# Side-chain changes in a minibinder against a Streptomyces alpha/beta hydrolase

The binder covered a broad, largely hydrophobic surface of this Streptomyces alpha/beta hydrolase, running from the N-terminal strand across several helices and loops to the C-terminus. Binding was never measured; all structures and outcomes here came from a structure prediction model.

Target sequence: MVLVAPAPPAPVGVTHEFQEALAHAYDNDDTIGRSIDLVLTNGELSAEARRQVHEDSSRAGETARMAWPRQALVENFADRVGAISVPVLVLAGSDDKVDPPRILREHLLPLIPTATLAELGGTGHLSPLEVPDRIASHLGAFIARL

Starting binder, 70 residues: MTREELYQKRLRLYFMLRNGAPADEINDASRELMRDSKDFMKEHGITPLELLHILFSHYSLDDFFHFQAP

Backbone model:
Amino acid sequence: MVLVAPAPPAPVGVTHEFQEALAHAYDNDDTIGRSIDLVLTNGELSAEARRQVHEDSSRAGETARMAWPRQALVENFADRVGAISVPVLVLAGSDDKVDPPRILREHLLPLIPTATLAELGGTGHLSPLEVPDRIASHLGAFIARL
Amino acid sequence: MTREELYQKRLRLYFMLRNGAPADEINDASRELMRDSKDFMKEHGITPLELLHILFSHYSLDDFFHFQAP
């Protein structure tokens, strides 16, 4: 299993302010745009990919937008992930501001003994759009080992 | 298997992780997706990059806050 920029399965020590900012990331075109450029990426997303994320985010339902960031950050399902026994590769952007490599090493990897983590240098949270060739290289290598 | 069927299997695994399905079901679905992805690449002669484009053909902010699988 390859996890790309995954959320940790247990609550992490995120501030209430950051949690509220994520909950409002989709409120309008301006907040969506700022979230993409300042939080979700290192600002180097292609214009086409940026437009695709913006459009898809604008179509998301309000309930999903408001509940999802808060729920994902505070939900605790560590008991469920601890029984995962397949090989797991975590791909984490070194510049990811949402789920940084340090947080994943501290809160995700200890729960999944079969997991390893590879850092994607110069990469934010939207790594499949930021560095598709690097994701594909890791995916191909992982599939080849099975 | 079609491109759409493979994408739907990836999406199903994503929601199983998001909703906290039993670990044995997650393990089985993960093994199935990996096997089907490998066979799909071989059958259609596609690259890992082309596979990535199939698996991530739709995109939203919600996809980045949960476990994702190939």
């Amino acid at each position: 299993m390859v996890l790309v920029a995954p959320a940790p399965p247990a609550p992490v020590g995120v501030t209430h302010e950051f949690q509220e900012a994520l909950a409002h990331a989709y409120d309008n075109d301006d907040t969506i745009g700022r979230s993409i450029d300042l939080v979700l990426t290192n600002g180097e997303l292609s214009a086409e990919a940026r437009r695709q994320v913006h459009e898809d985010s604008s179509r998301a339902g309000e309930t999903a937008r408001m509940a999802w960031p808060r729920q994902a950050l505070v939900e605790n399902f560590a008991d469920r992930v601890g029984a995962i026994s397949v090989p797991v590769l975590v791909l984490a952007g070194s510049d990811d501001k949402v789920d940084p490599p340090r947080i994943l090493r501290e809160h995700l990897l200890p729960l999944i003994p079969t997991a390893t983590l590879a850092e994607l240098g110069g990469t934010g949270h939207l790594s499949p759009l930021e560095v598709p060739d690097r994701i594909a290289s890791h995916l191909g290598a992982f599939i080849a080992r099975l | 298997m079609t491109r759409e069927e493979l994408y739907q299997k990836r999406l199903r695994l994503y929601f199983m992780l998001r909703n906290g399905a039993p670990a044995d079901e997650i393990n089985d679905a993960s093994r199935e997706l990996m096997r089907d992805s490998k066979d799909f690449m071989k059958e259609h002669g596609i690259t890992p990059l082309e596979l990535l484009h199939i698996l991530f053909s739709h995109y939203s902010l919600d996809d980045f806050f949960h476990f994702q699988a190939p």

Each design was made from the best one so far, called the baseline, and compared with it. All changes were in the binder.

## Helices 2 and 3

The first design changed serine 30 to phenylalanine. Of the two, the baseline was by far the better predicted binder. Ser30, in helix 2, had rested against target Met1, and the variant could not be placed reliably, suggesting too little room for a ring.

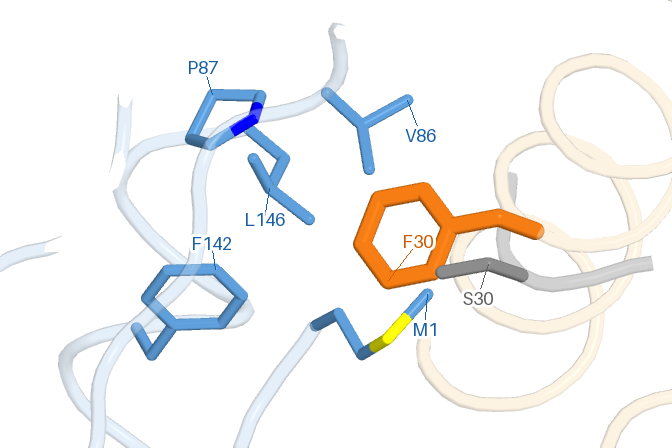
Serine 30 to phenylalanine near target Met1, Val86 and Phe142, with the old side chain gray, the new one orange and target residues blue. In every panel, a dashed line is a polar contact in that particular model; only those that persist from model to model count as bonds in the text.

With alanine 23 to valine and leucine 49 to histidine, predicted affinity turned out about unchanged. Val23 reached beyond target Ala83 to Arg80 and Ile84, while His49 kept leucine's packing and hydrogen-bonded to target Asp133. The added contacts brought no net benefit, and the baseline stayed.

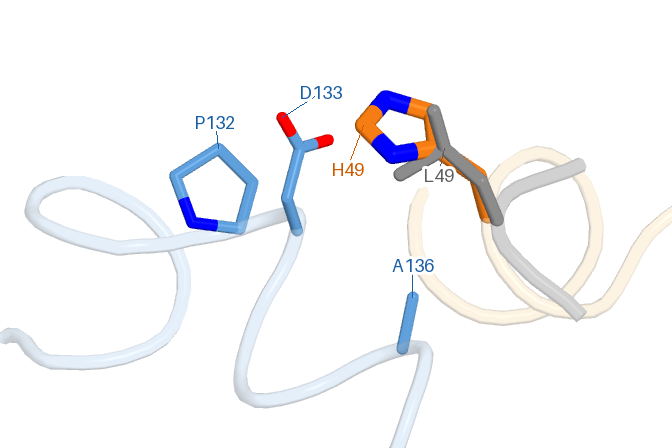
Leucine 49 to histidine beside target Pro132, Asp133 and Ala136.

After serine 30 to tyrosine, the modelled interface was plausibly far less stable. No dependable pose emerged. Tyrosine has a hydroxyl, as serine does, but its ring presumably crowded the space by target Met1.

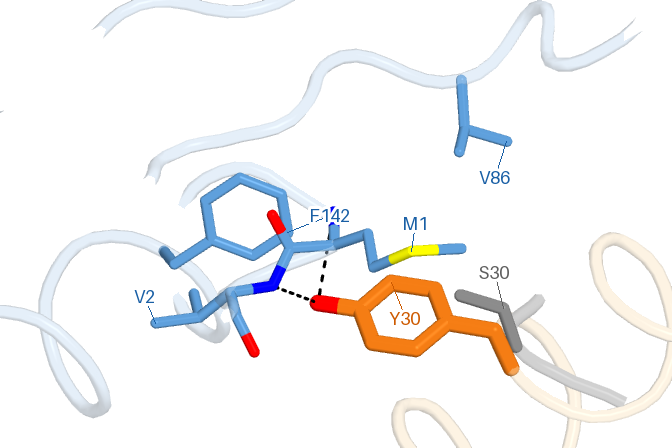
Serine 30 to tyrosine near target Met1, Val2, Val86 and Phe142.

Per the model, asparagine 27 to leucine with proline 48 to alanine probably lowered affinity sharply. Asn27 had hydrogen-bonded to target Ser85 and the backbone of Ala83, which a leucine side chain cannot do. Pro48, in helix 3, had lain against target Ala136 and Gly140. The variant's pose was uncertain, and either change could have been responsible.

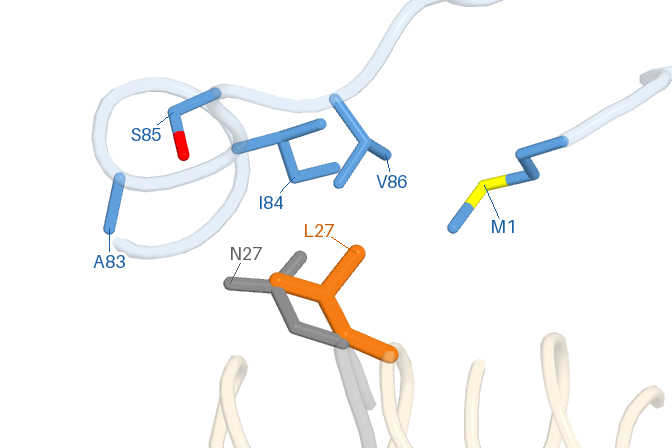
Asparagine 27 to leucine beside target Ala83, Ile84, Ser85 and Val86.

Compared with the baseline, the binder carrying isoleucine 26 to leucine and lysine 38 to methionine showed a predicted loss of affinity. Leu26 gave up isoleucine's contact with target Ile84. Met38 still met target Ile143 but, lacking lysine's amine, lost the hydrogen bond to the backbone of Leu146, the target's C-terminal residue.

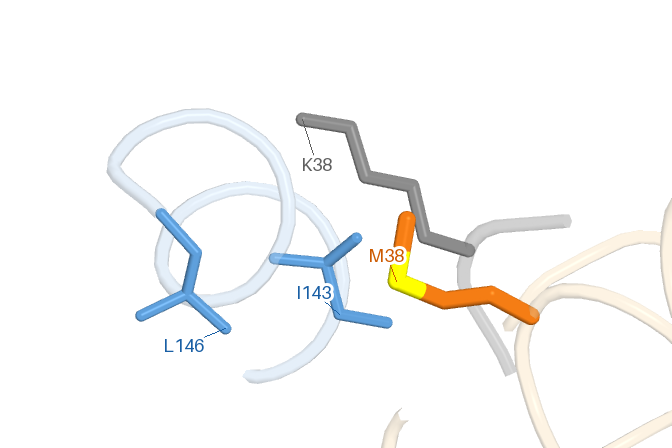
Lysine 38 to methionine beside target Ile143 and Leu146.

## Helix 4 and the helices before it

Between the baseline and a design with phenylalanine 15 to asparagine and aspartate 62 to alanine, the better predicted binder was the variant. Position 15, in helix 1, made no lasting target contact either way. Position 62, in helix 4, left target Trp68 and formed a backbone hydrogen bond with Tyr26, while binder Phe65 gained target Leu40. Shedding a charge may have helped this helix settle among hydrophobic residues, though neither change was tested alone. Both were carried forward.

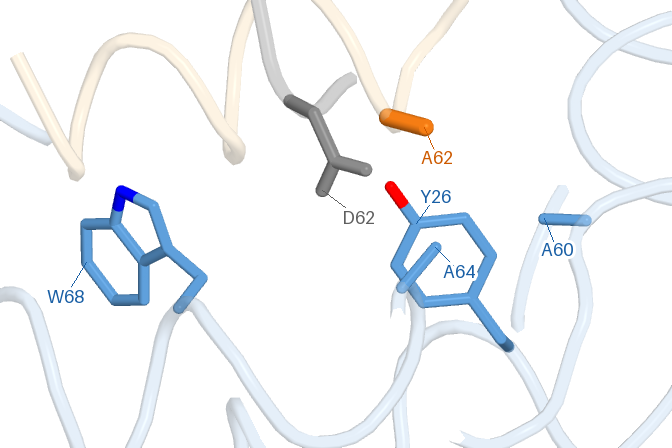
Aspartate 62 to alanine near target Tyr26, Ala64 and Trp68.

Following glycine 20 to tryptophan and asparagine 27 to valine, computed affinity came out lower. Where the loop glycine had only grazed target Arg80, tryptophan lay against Leu73 and Phe77. Val27 kept the packing on target Ile84 and Val86 but none of asparagine's hydrogen bonds, a loss that may have outweighed the new aromatic contact.

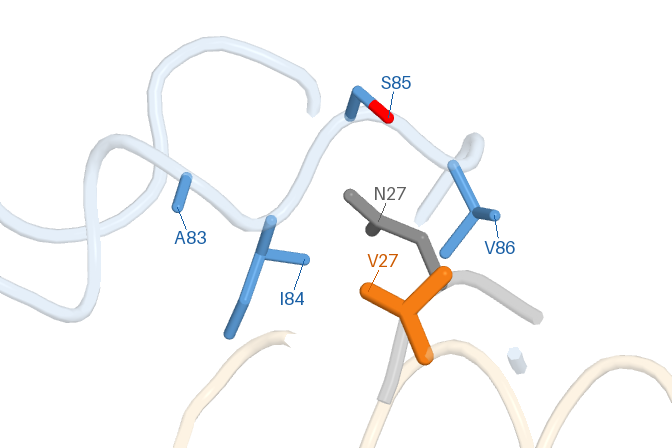
Asparagine 27 to valine beside target Ala83, Ile84, Ser85 and Val86.

With methionine 34 to leucine and leucine 52 to isoleucine, the predicted interface was plausibly less stable. Position 34 traded target Phe142 for Ile143, and Ile52 added target Leu139. However, binder Leu51 lost Leu139, Pro48 lost target Gly140, and Lys38 lost its hydrogen bond. Similar hydrophobicity in a different shape seemed to disturb the neighbors.

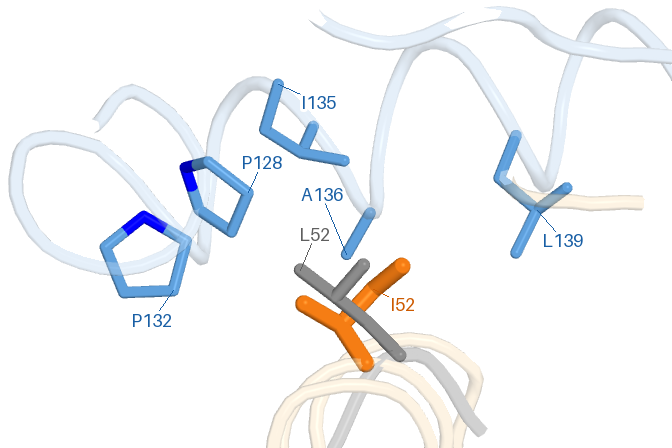
Leucine 52 to isoleucine among target Pro132, Ile135, Ala136 and Leu139.

In the model, serine 30 to valine with phenylalanine 65 to tryptophan probably cut affinity severely. Ser30 had just brushed target Met1 and Val86, and Phe65 had nestled against target Tyr26 and Leu40. Both replacements were bulkier, and either might explain why the complex could not be modelled with confidence.

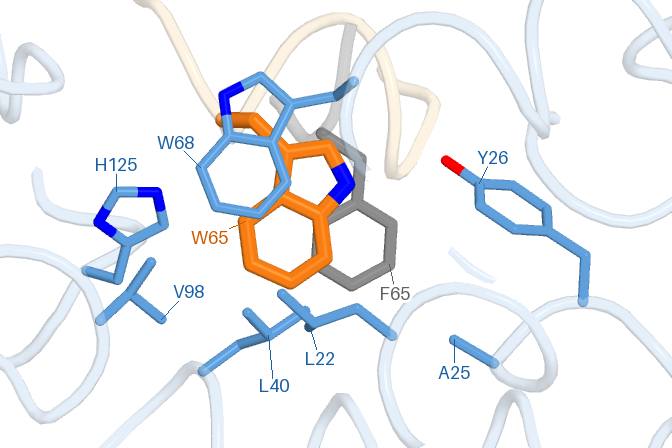
Phenylalanine 65 to tryptophan among target Leu22, Tyr26, Leu40 and Trp68.

Relative to the baseline, the design with proline 48 to isoleucine and leucine 61 to tyrosine lost predicted affinity. Ile48 exchanged target Gly140 for Leu139. Tyr61 left target Leu40, Val53 and Ser57 for Ala25 and Leu22, hydrogen-bonding to the latter's backbone. The whole binder shifted, and its Asn27 and Lys38 lost hydrogen bonds, perhaps because the ring did not fit leucine's place.

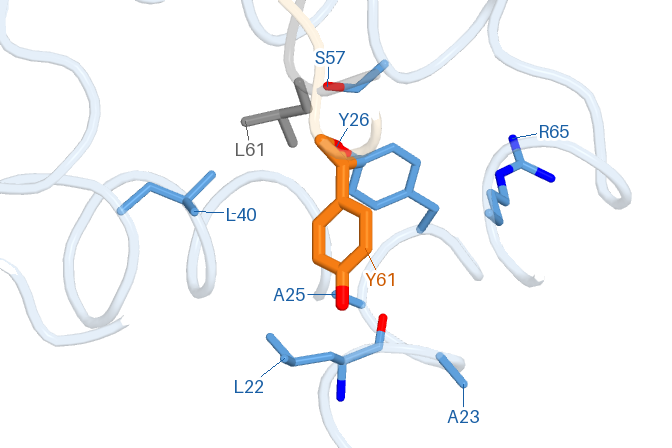
Leucine 61 to tyrosine near target Leu22, Ala25, Tyr26 and Leu40.

When leucine 49 to arginine and alanine 62 to leucine were set against the baseline, neither design was the better predicted binder. Arg49 added a salt bridge to target Asp133, and Leu62 added packing on target Ala64. Exposed salt bridges often barely repay the cost of shedding water, which may have applied here. Neither change was kept.

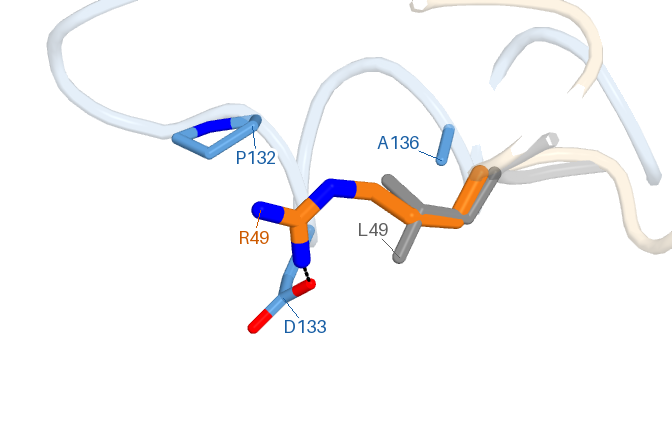
Leucine 49 to arginine beside target Pro132, Asp133 and Ala136.

## The tail and neighboring loop

After serine 57 to proline and alanine 69 to valine, predicted affinity turned out higher. Pro57, in the loop before helix 4, lightly touched target Gln52, where serine had made no stable contact. Val69 skimmed target Met1, Val2 and Leu3, whereas alanine had grazed Trp68, and binder Leu61 gained target Ile32. Such light contacts explained little, though proline may have stiffened the loop and valine suits an extended chain. This became the baseline.

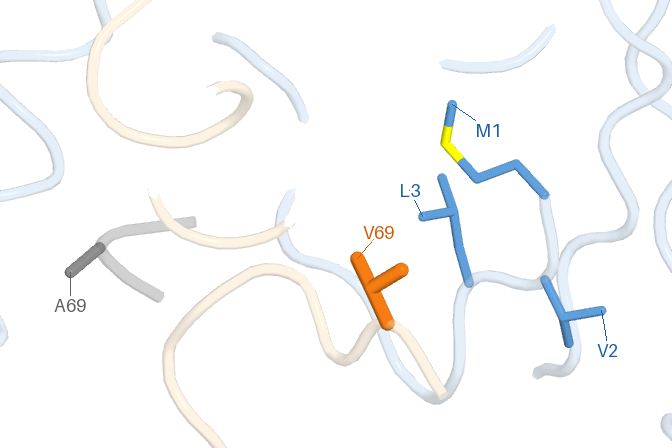
Alanine 69 to valine beside target Met1, Val2 and Leu3, with the old binder laid onto the new pose.

The computed interface after leucine 51 to methionine and phenylalanine 67 to leucine was plausibly less stable. Met51 barely reached target Leu139, which leucine had packed against. Leu67 met only target Val4, where the ring had spanned Leu3, Pro6, Phe77 and Leu108. Hydrophobic contact thinned at both sites, so the cause stayed ambiguous.

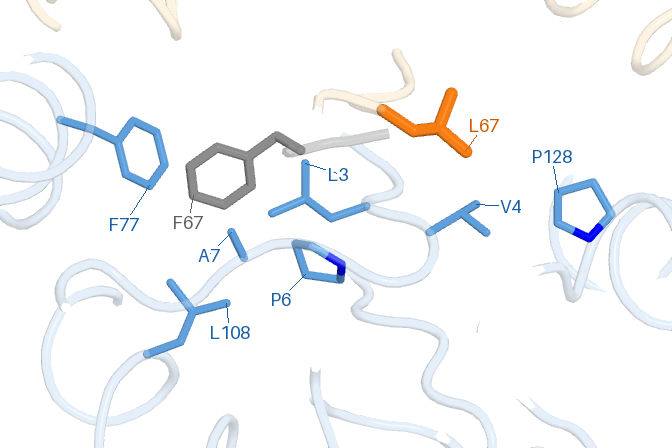
Phenylalanine 67 to leucine near target Leu3, Val4, Pro6 and Phe77.

According to the model, proline 70 to threonine probably boosted affinity. Proline had packed on target Val2 and Leu139, whereas Thr70 formed a backbone-to-backbone hydrogen bond with Val2, and binder Leu52 took up Leu139. Threonine has the backbone NH that proline lacks and favors strands, which likely helped the tail pair with the target's strand. The change was kept.

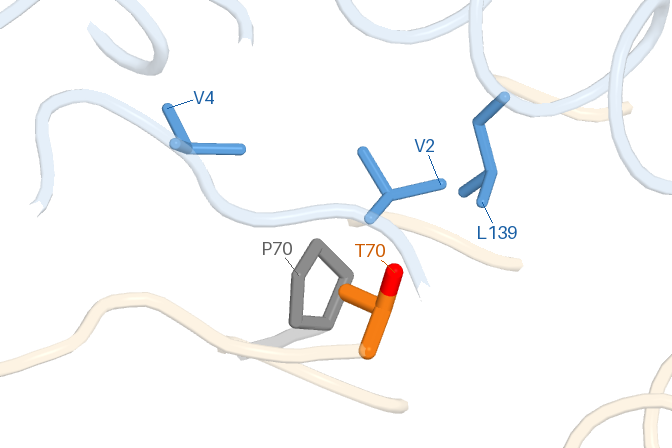
Proline 70 to threonine near target Val2, Val4 and Leu139.

## Helix 4 and its pocket

Against the baseline, the binder carrying leucine 61 to methionine and phenylalanine 65 to methionine showed essentially no change in predicted affinity. Met61 kept much of leucine's pocket, trading target Val53 and Leu126 for Ser35 and Ile36. Met65 retained only target Leu22, losing Tyr26, Leu40, Trp68 and His125. The contacts did not explain why this cost so little, and the baseline stood.

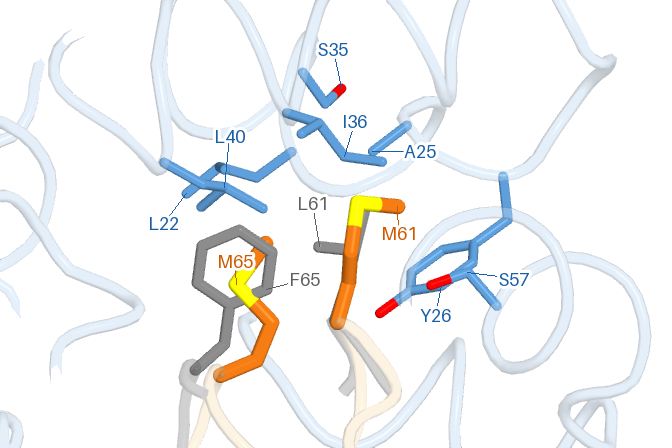
Leucine 61 and phenylalanine 65, each to methionine, near target Leu22, Tyr26, Ile36 and Leu40.

Of the baseline and a design with lysine 38 to leucine and leucine 61 to phenylalanine, the baseline was much the better predicted binder. Leu38 lost the hydrogen bond to target Leu146. Phe61 occupied the pocket but lost its backbone bond to target Ser57, while binder Phe65 came away from target Leu22 and Tyr26. The rigid ring may have displaced its neighbor, although the lysine loss could also have contributed.

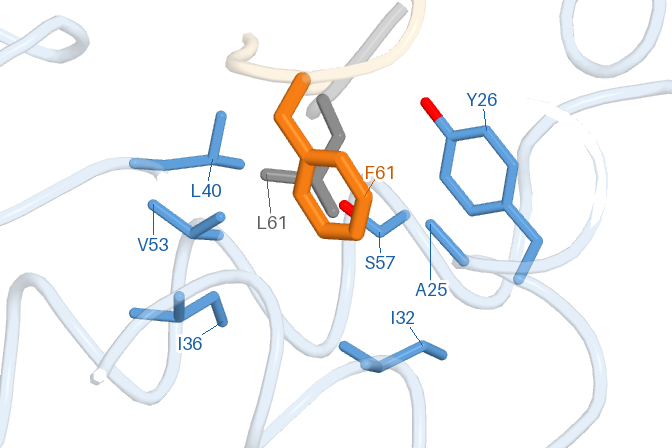
Leucine 61 to phenylalanine among target Tyr26, Ile32, Leu40 and Val53.

With alanine 62 to glutamate and glutamine 68 to phenylalanine, modelled affinity came out about the same, and neither was adopted. Glu62 kept the backbone bond to target Tyr26 and packed on it in place of Ala64, so charge alone seemed an unlikely explanation for the earlier result with aspartate. Phe68 lost glutamine's packing and backbone pairing with target Val4 and only brushed Leu3, with no evident net penalty.

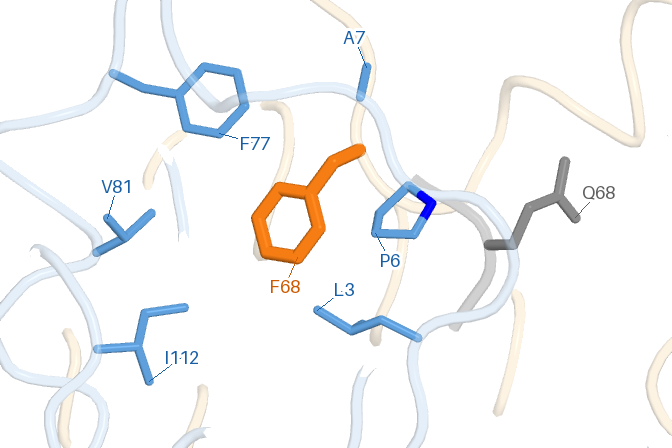
Glutamine 68 to phenylalanine near target Leu3, Pro6 and Phe77, with the old binder laid onto the new pose.

## Helix 2 and the tail

After alanine 23 to isoleucine and phenylalanine 67 to glycine, the predicted interface was plausibly as stable as before, so the baseline remained. Ile23 extended from target Ala83 to Phe77, Arg80 and Ile84. Gly67 made only glancing contacts, but in this baseline Phe67 had packed on target Pro6 alone, so there may have been little to lose.

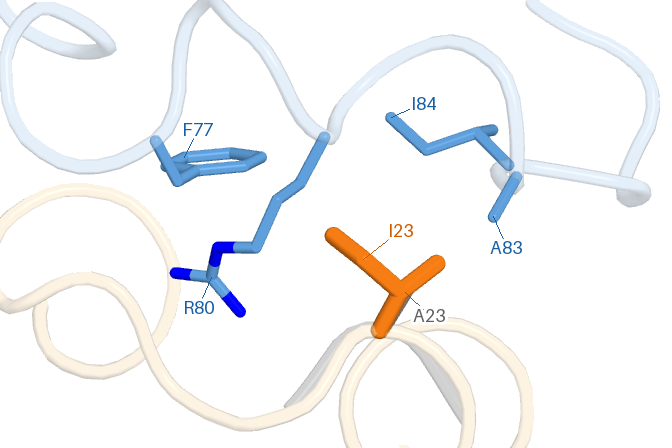
Alanine 23 to isoleucine among target Phe77, Arg80, Ala83 and Ile84.

Per the model, asparagine 27 to serine with phenylalanine 67 to isoleucine probably left affinity unaltered. Ser27 lost asparagine's packing and its bond to target Ala83, but still hydrogen-bonded to Ser85, which may be why it was tolerated. Ile67 kept target Pro6 and added Leu73. Neither change was carried forward.

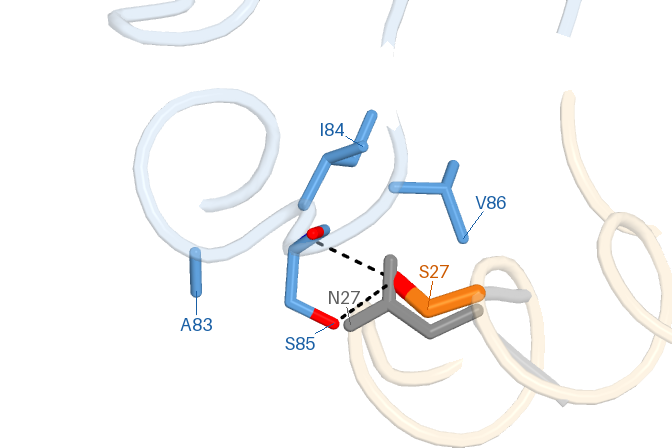
Asparagine 27 to serine beside target Ala83, Ile84, Ser85 and Val86.

## What this target wants from a binder

The best design combined phenylalanine 15 to asparagine, serine 57 to proline, aspartate 62 to alanine, alanine 69 to valine and proline 70 to threonine. Its complex was confidently modelled, and its predicted binding was far better than the starting binder's.

Final binder: MTREELYQKRLRLYNMLRNGAPADEINDASRELMRDSKDFMKEHGITPLELLHILFPHYSLADFFHFQVT

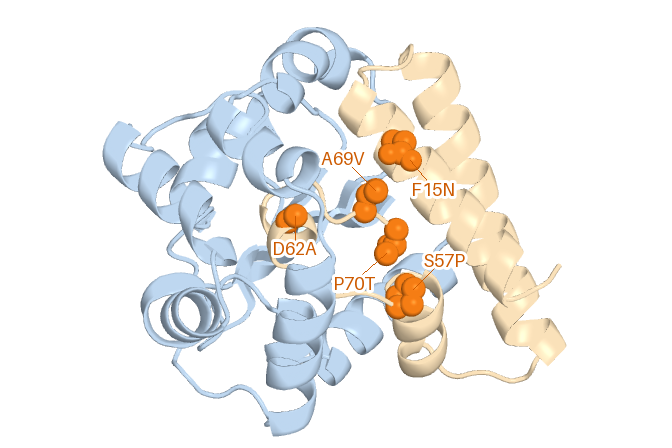
The final complex, with the target pale blue, the binder pale orange and the side chains that differ from the start as orange spheres.

The predictions favored a tail able to pair with the target's N-terminal strand, with threonine rather than proline at binder position 70, the only gain traced to a single change. In helix 4, they favored leucine or methionine at 61 and phenylalanine or methionine at 65, facing the pocket around target Leu22, Tyr26 and Leu40. Binder Met34, Pro48, Leu51 and Leu52 supplied hydrophobic packing on the target's C-terminal region, and designs altering them fared worse.

On helix 2, the predictions favored a small residue at 30, a hydrogen-bonding side chain at 27 facing target Ser85, and lysine at 38 reaching the target's C-terminus. Extra contacts at binder positions 23 and 49 brought no evident gain. The clearest thing to avoid was a ring at 30. Rings at 61 and purely hydrophobic side chains at 27 or 38 also looked unfavorable, though each was tried only alongside another change.